Engineer: What is the target?

Analyst: A DRBM domain-containing protein from the fungus Rhizoctonia solani, possibly just one domain of it. The site combines a largely nonpolar patch of helix and strand with neighboring, more polar loops.

Engineer: The target sequence is: MPLSPIFTRVYTPERNSEYKDQLQIWCDRMKIGHIGFRTIKTEYRDDYGHVLFQAVPIFPHIIYIDRSGRGQYNNDALVELTDSSVVGWATSKRQAEETAAALLLTSRWYCPSTGL

The starting binder is a nanobody: QVQLQESGGGLVQAGESLRLSCAASGGTSFGYYSGWFRQAPGKEREFVASIDFFGETDYAMDFVKGRFTISRDNSKNTLYLQMNSLKPEDTAVYYCAAAKIPISRSRPELYDYWGQGTQVTVSS

Folding the sequences together gives this model.
């Protein structure tokens, strides 16, 4: 069963690339465009010496989110989300972006659940 | 600003079990690493266990592995530590903590948010 865009999703035990795909499904459902990332190689290294990449989401400006999880977004006003709770970090560019997508989908503030 | 609140500590006898909980509040998730540390009187705070956003775990020294299990429920913003077969040397204040950047699972100075601690006392 594929992962759902709702907050209570079951995460696989390994990193995988499906979160960006799920984010695009969420975007299509909300009638917004592609969410992008600005991803850089940083100076930080993990305990194993691997360089850490930072992926900052480029996300439409949120006009409102109601209590049922419905939101209105301004697709023409994209912002970089420097909120650390949705910034992705990993040992590759691709995985950092997957992590940011996963954090966005579970944030309840940026990609609120549809109650599924 | 993440706020962490531990619960589940107390006085138990050797061989018994306790489950510690840590609730996160203040709007956002636990971040990349969340974990448990402990500090016995006169000792430095030491790493016990960590779990990352994807559910991957790490445990301090072999002596806690197999007795302690960390888990994380992202839907409830809650971190757990199940402690079985408790020994008097497990007596300590247990802290939950969270790190925004996944540099290290075990270095307390790299954790950004901390709970106030919960006392676990194991009598012989």
């Amino acid at each position: 069963m594929p992962l759902s865009p709702i907050f209570t999703r079951v995460y696989t035990p390994e990193r995988n690339s499906e979160y960006k795909d799920q984010l695009q499904i969420w975007c299509d459902r909300m009638k917004i465009g592609h969410i992008g990332f600005r991803t850089i190689k940083t100076e930080y290294r993990d305990d194993y010496g691997h360089v850490l990449f930072q992926a900052v989401p480029i996300f439409p400006h949120i006009i409102y989110i109601d209590r049922s999880g419905r939101g209105q977004y301004n697709n023409d006003a994209l912002v970089e989300l420097t909120d650390s709770s949705v910034v992705g970090w990993a040992t590759s560019k691709r995985q950092a972006e997957e992590t940011a997508a996963a954090l966005l989908l579970t944030s309840r503030w940026y990609c609120p659940s549809t109650g599924l | 600003q993440v706020q962490l609140q531990e619960s589940g500590g107390g006085l138990v006898q050797a061989g018994e079990s306790l489950r510690l909980s840590c609730a996160a509040s203040g709007g956002t998730s636990f971040g990349y690493y969340s974990g448990w540390f402990r500090q016995a009187p006169g000792k430095e705070r030491e790493f016990v266990a960590s779990i990352d956003f994807f559910g991957e775990t790490d445990y301090a020294m072999d002596f806690v592995k197999g007795r302690f299990t960390i888990s994380r429920d992202n839907s409830k913003n809650t971190l757990y530590l199940q402690m079985n077969s408790l020994k008097p040397e497990d007596t300590a204040v247990y802290y939950c903590a969270a790190a925004k950047i996944p540099i290290s699972r075990s270095r307390p100075e790299l954790y950004d948010y901390w709970g106030q601690g919960t006392q676990v006392t194991v009598s012989s």

Analyst: Numbering runs sequentially along each chain, without an antibody scheme. All structures and outcomes here are computed predictions, and none is measured. Each mutant is built on and compared with the reference, the best design so far.

Engineer: Take T28→Q/I101→K. The binder's T28, in CDR1, grazes target S85 and W109, while I101, in CDR3, rests against target Y44 and W89. Could this cost the binder some grip?

Analyst: Yes, the predicted grip loosens sharply, and no reliable pose emerges. Lysine may put a charge where the two aromatic rings prefer a nonpolar partner, though the substitutions aren't tested separately.

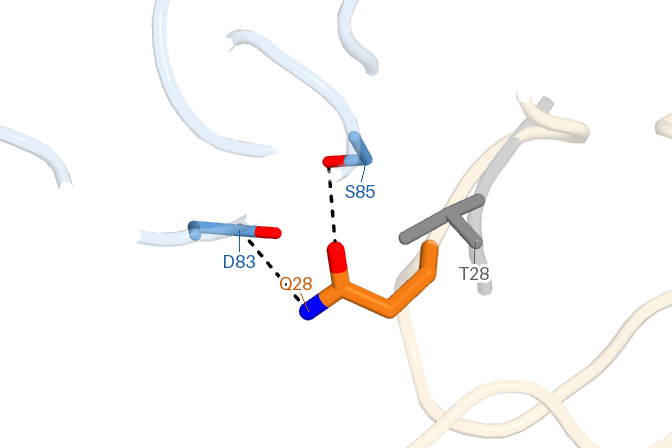
T28→Q beside target D83 and S85, with the old side chain gray, the new one orange and target residues blue. In every panel, a dashed line is a polar contact in that particular model; the text counts only contacts that most of the models share.

Engineer: How does G27→Q/L110→Y stack up against the reference? Neither binder position, in CDR1 and CDR3 respectively, has a lasting target contact.

Analyst: Roughly level in predicted binding, so the reference stays. Q27 reaches target W109 without evident benefit, and the binder's Y110 finds no stable partner.

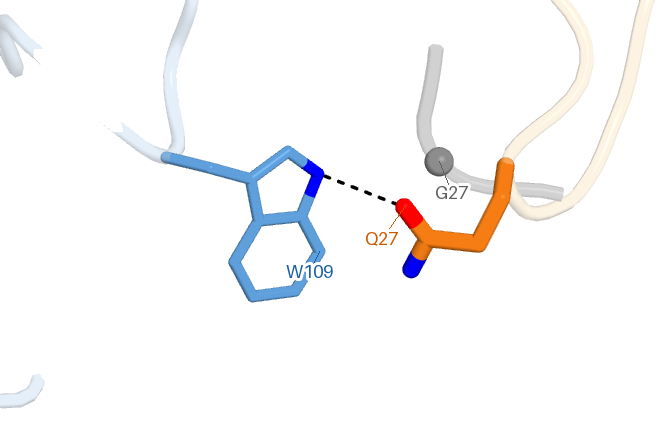
G27→Q with target W109.

Engineer: Say we engineered in F53→L/S104→D. F53, in CDR2, lies against the target helix at L103 and T106, and S104, in CDR3, hydrogen-bonds to target D47. Gain, loss or no real change?

Analyst: A large predicted loss, with no dependable pose. Aspartate would face another negative charge at D47, a plausible cause, although leucine's share is unknown.

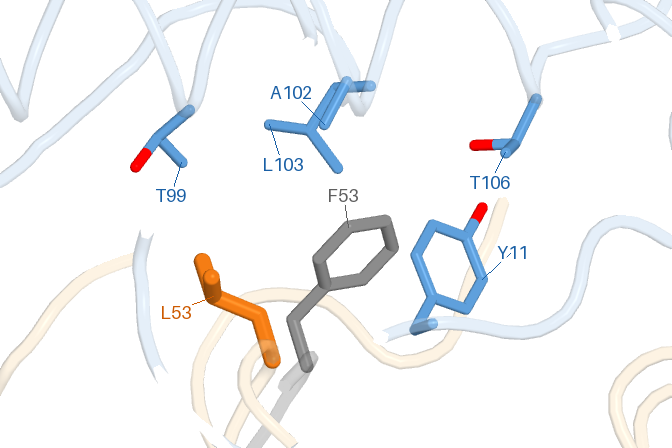
F53→L overlaid on the reference pose, near target A102, L103 and T106.

Engineer: Can you tell me how binding shifts, if at all, with S29→T/I103→A? The binder's S29 brushes target S85. Its I103 leans on target Y44 and shares a backbone-to-backbone hydrogen bond with D47.

Analyst: Predicted binding shifts downward, and the pose is uncertain. Alanine can still make backbone bonds, so its shorter reach or the added branch at 29 may be responsible.

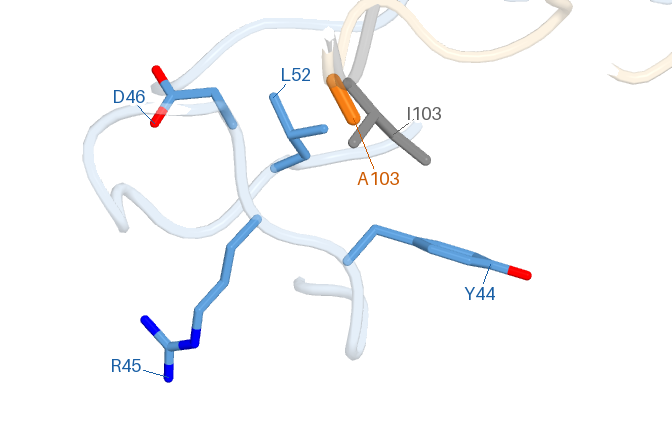
I103→A with target Y44, R45, D46 and L52.

Engineer: Judge I101→L/I103→Q. Both isoleucines touch target Y44, with I101 also on W89 and I103 backbone-bonded to D47. Does binding drop?

Analyst: No, it is predicted to hold steady, and the reference is unchanged. L101 keeps both aromatic contacts. Q103 retains the D47 bond and trades Y44 packing for a hydrogen bond to the target's R45 backbone, while binder P102 picks up target L52. Position 103 apparently accepts a polar side chain that finds a partner.

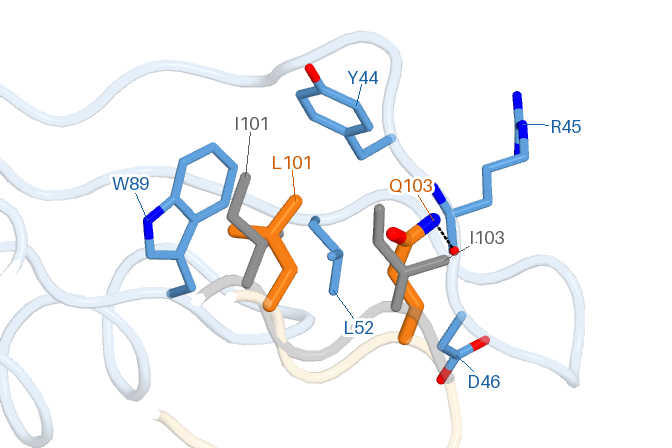
I101→L/I103→Q among target Y44, R45, L52 and W89.

Engineer: Could F53→V/R105→S weaken the hold? F53 covers target L103 and T106, and R105, in CDR3, only skims target D47.

Analyst: Yes, the modelled hold weakens, with no trustworthy pose. Valine covers less helix, and serine removes a positive charge near an aspartate. Either could matter in this background.

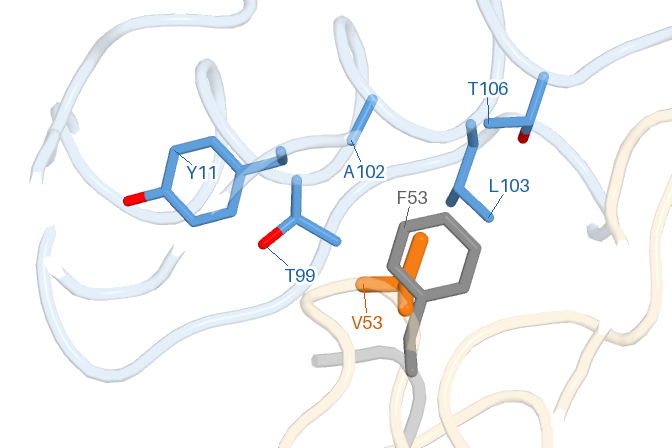
F53→V facing target A102, L103 and T106.

Engineer: Where does Y32→G/I103→D stand against the reference? Y32, in CDR1, hydrogen-bonds to the target backbone at V87, G88 and W89, and packs against G88, W89, T99 and L103. The binder's I103 meets Y44 and D47.

Analyst: Far behind in predicted binding, with no settled pose. Glycine probably leaves a gap between the target's strand and helix, while aspartate brings negative charge toward target D46 and D47.

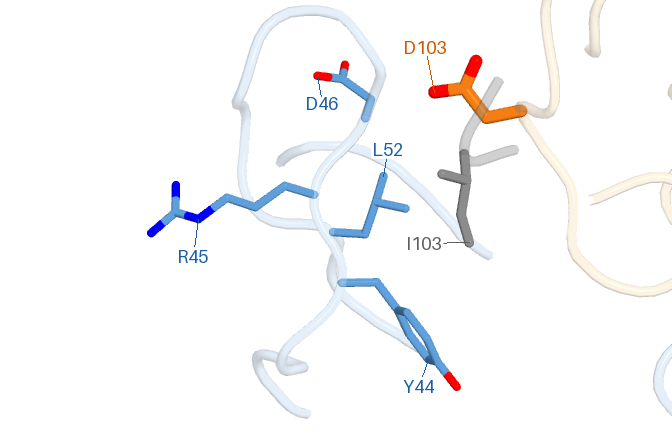
I103→D overlaid on the reference pose, near target Y44, R45 and D46.

Engineer: Suppose we make G27→L/P102→L. G27 has no regular partner, and P102, in CDR3, sits against target W89. Gain, loss or neither?

Analyst: A heavy computed loss, and the pose is unresolved. Proline both constrains the backbone and offers a compact surface to tryptophan, so leucine may disturb the loop's fit. A contribution from L27 remains possible.

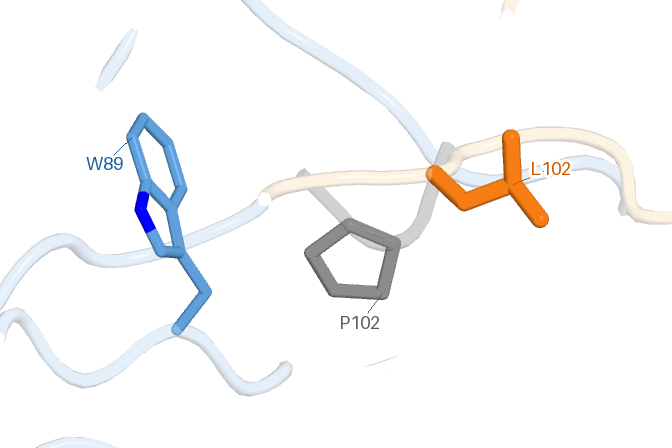
P102→L overlaid on the reference pose, beside target W89.

Engineer: Does binding move with T28→I/S104→N? T28 lightly touches target S85 and W109, and S104 hydrogen-bonds to target D47.

Analyst: It moves steeply downward in the prediction, leaving no credible pose. Asparagine adds no charge, so serine's size or bonding geometry may matter, unless I28 is the cause.

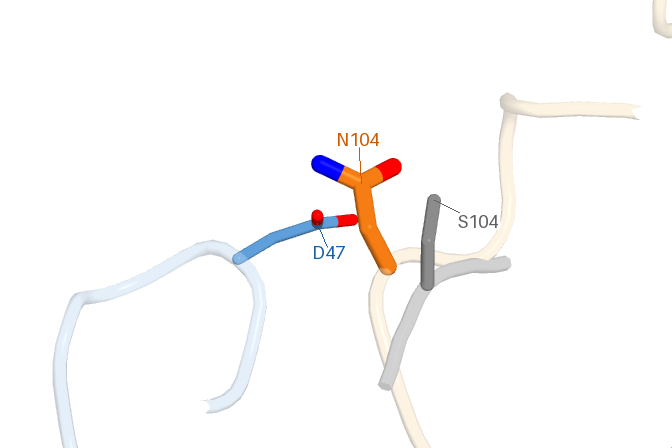
S104→N overlaid on the reference pose, beside target D47.

Engineer: Assess F54→H/I101→W. F54, in CDR2, contacts target Y19 and T99, and I101 contacts Y44 and W89. Does binding fall?

Analyst: Yes, it is expected to fall a long way, and the binder has no clear placement. Tryptophan may crowd a spot that accepts isoleucine or leucine, and histidine makes the helix-facing surface more polar.

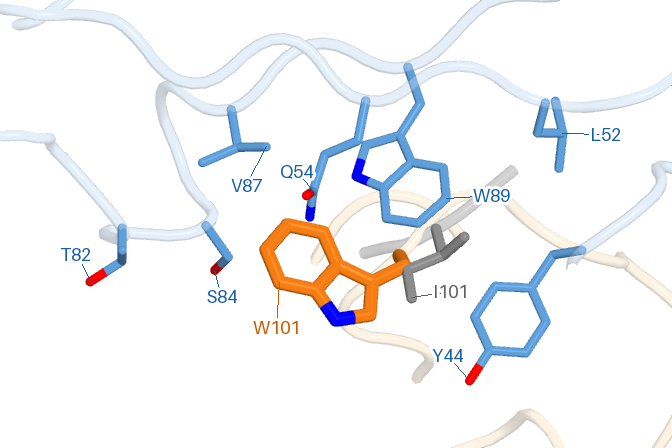
I101→W among target Y44, L52, V87 and W89.

Engineer: Might S29→L/P102→M cost some grip? S29 has a glancing contact with target S85, and P102 rests on target W89.

Analyst: Yes, the predicted grip is much looser, with no firm pose. Another nonpolar replacement fails to stand in for proline, hinting that the ring's shape matters, though leucine may also sit poorly by the polar S85 loop.

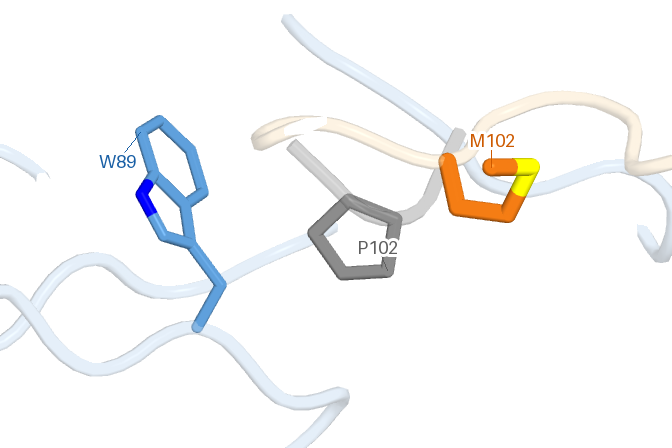
P102→M overlaid on the reference pose, next to target W89.

Engineer: How does F53→M/L110→Y compare with the reference? F53 lies on target L103 and T106, and the binder's L110 has no consistent contact.

Analyst: Ahead in predicted binding, so it becomes the reference. M53 touches only L103, the binder's Y110 still has no steady partner, and F54 loses target Y19. These contacts don't explain the gain. L110→Y appeared earlier in a neutral mutant, which points toward methionine without isolating it.

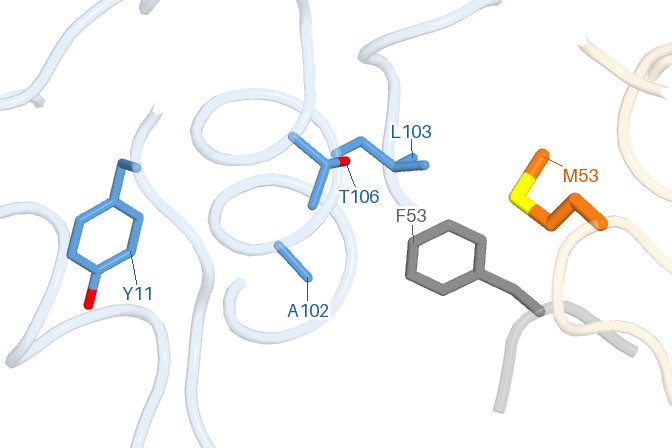
F53→M against target A102, L103 and T106.

Engineer: Say we add Y32→R/F54→K. Y32 now bonds to the target's V87 and W89 backbone and packs on G88, W89 and T99, while F54 just grazes T99. Gain, loss or no change?

Analyst: A large modelled loss, with no convincing pose. Two positive charges are probably hard to accommodate on this largely nonpolar patch.

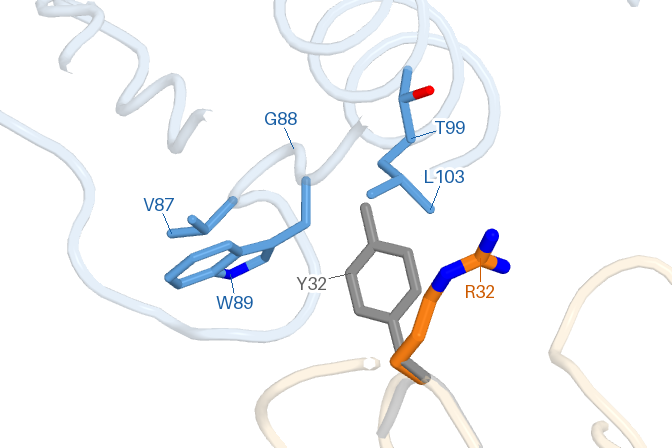
Y32→R overlaid on the reference pose, near target G88, W89 and T99.

Engineer: Which way, if any, does binding shift with S104→Q/S106→N? In CDR3, S104 hydrogen-bonds to target D47 and S106 hardly reaches it.

Analyst: Strongly downward in the prediction, without a reliable pose. All three mutants that replace S104 fare badly, suggesting that a small hydroxyl suits D47, although each carries a second substitution.

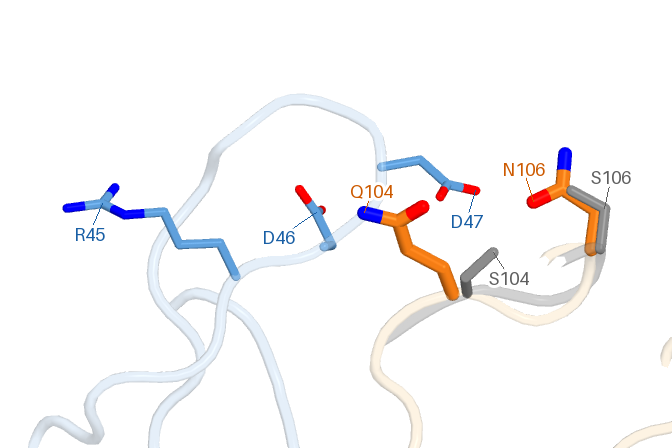
S104→Q/S106→N beside target R45, D46 and D47.

Engineer: Judge P102→N/R107→S. P102 lies against target W89, and R107, also in CDR3, is in faint contact with target D47. Does binding drop?

Analyst: Yes, predicted binding drops sharply, and the pose is undetermined. Losing proline's ring is again a likely factor, and removing a positive charge near D47 could add to it.

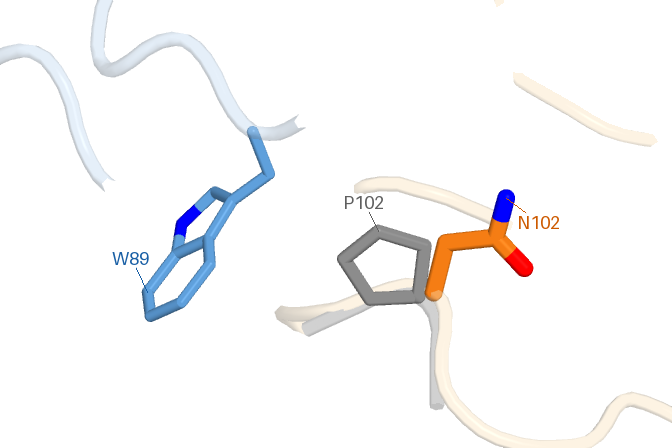
P102→N overlaid on the reference pose, by target W89.

Engineer: Could Y32→A/I103→L loosen the grip? Y32 spans the target's V87 to W89 strand and T99. The binder's I103 touches Y44 and backbone-bonds to D47.

Analyst: Yes, the computed grip loosens greatly. The pose shifts, A32 has no lasting contact, and L103 of the binder keeps the D47 bond but not the Y44 packing. F54 regains target Y19. Alanine is probably too small to bridge strand and helix, though leucine may contribute.

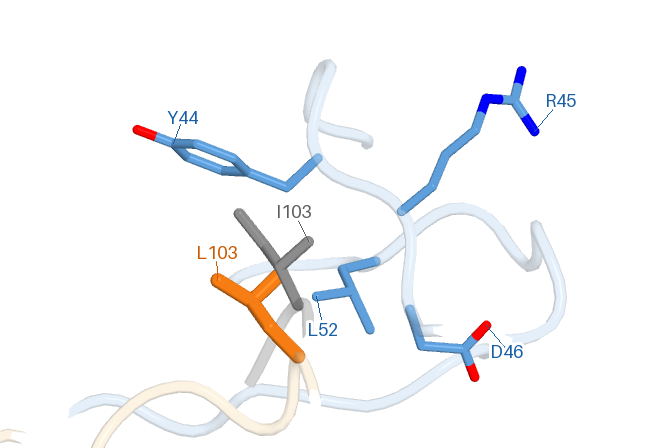
I103→L with target Y44, R45, D46 and L52.

Engineer: How does Y32→I/M53→V stack up? Y32 has its backbone hydrogen bonds to the target strand and packs on G88, W89 and T99, while M53 touches target L103.

Analyst: Ahead in predicted binding, and it takes over as the reference. The pose shifts, with I32 against W89 and T99 and V53 against A102 and L103. Binder T28 and S29 gain hydrogen bonds to target S85, F54 recovers Y19, and I103 leaves Y44.

Tyrosine's hydrogen bonds are therefore dispensable here. The two compact, branched side chains may let the binder reseat. Valine at 53 was part of a predicted loss alongside Y32 and R105→S, so its value may depend on context.

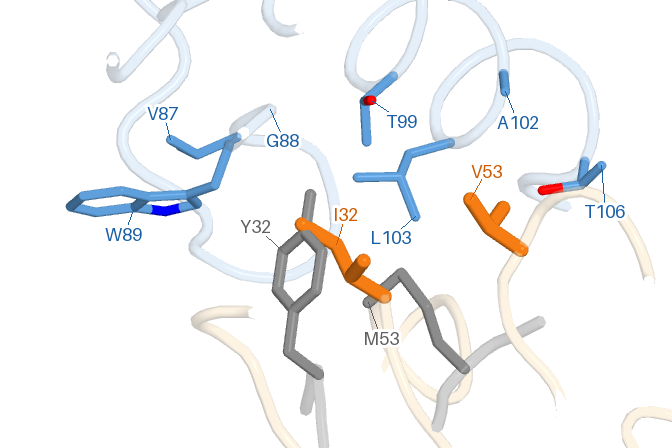
Y32→I/M53→V facing target W89, T99, A102 and L103.

Engineer: Say we engineered in T28→Q/K100→R. T28 now hydrogen-bonds to target S85 and lies against the target's W109 and Y110. K100, in CDR3, touches target S84. Gain, loss or no real change?

Analyst: A predicted gain, making this the reference. Q28 packs against and hydrogen-bonds to target D83, while R100 hydrogen-bonds to S84 and touches S84 and S85. S29 now bonds to S85 through its own backbone, I32 adds target L103, and F54 loses target E98.

The longer polar side chains seem well matched to this loop, though neither can be credited alone. T28→Q also accompanied I101→K in a large predicted loss, which casts suspicion on that lysine, but the background differs.

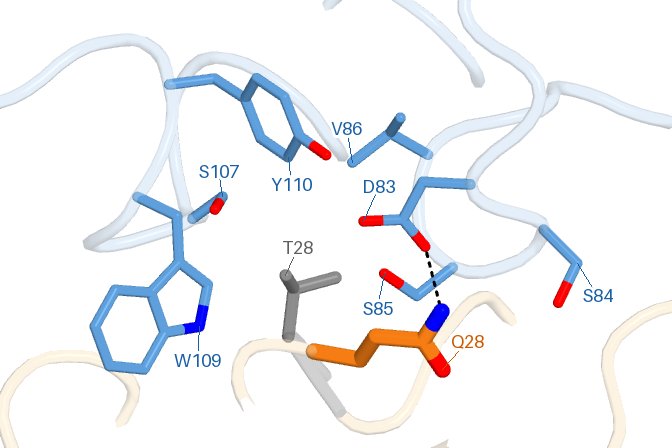
T28→Q near target D83, S84, S85 and W109.

Engineer: Which design comes out best overall?

Analyst: That last mutant, which carries T28→Q/Y32→I/F53→V/K100→R/L110→Y relative to the start. Its predicted binding is far better, and its modelled interface is confident.

Its sequence is: QVQLQESGGGLVQAGESLRLSCAASGGQSFGIYSGWFRQAPGKEREFVASIDVFGETDYAMDFVKGRFTISRDNSKNTLYLQMNSLKPEDTAVYYCAAARIPISRSRPEYYDYWGQGTQVTVSS

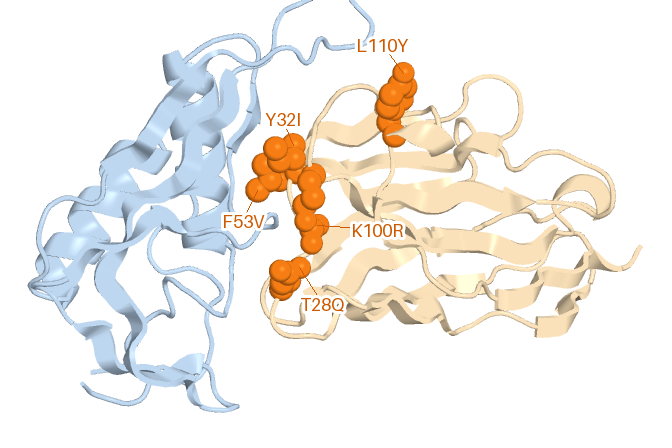
The final complex, with the target pale blue, the binder pale orange and side chains that differ from the start as orange spheres.

Engineer: So what does this target want from a binder?

Analyst: The predictions favor a nonpolar center with polar contacts on its flanks. In the center, binder I32, V53 and F54 cover target W89, T99, A102, L103 and Y19, with framework N74 touching T106. Position 101 suits isoleucine or leucine against Y44 and W89, and 102 favors proline against W89 and L52.

On one flank, target D47 takes a backbone bond from binder 103, a hydrogen bond from S104 and a salt bridge from R107. On the other, Q28, S29 and R100 hydrogen-bond to the target's D83 to S85 loop.

The predictions argue against charges at 32, 54 or 101, very small residues at 32, tryptophan at 101, acids near D47, and replacing P102 or S104. Every mutant carries two substitutions, so these single-position preferences remain inferences.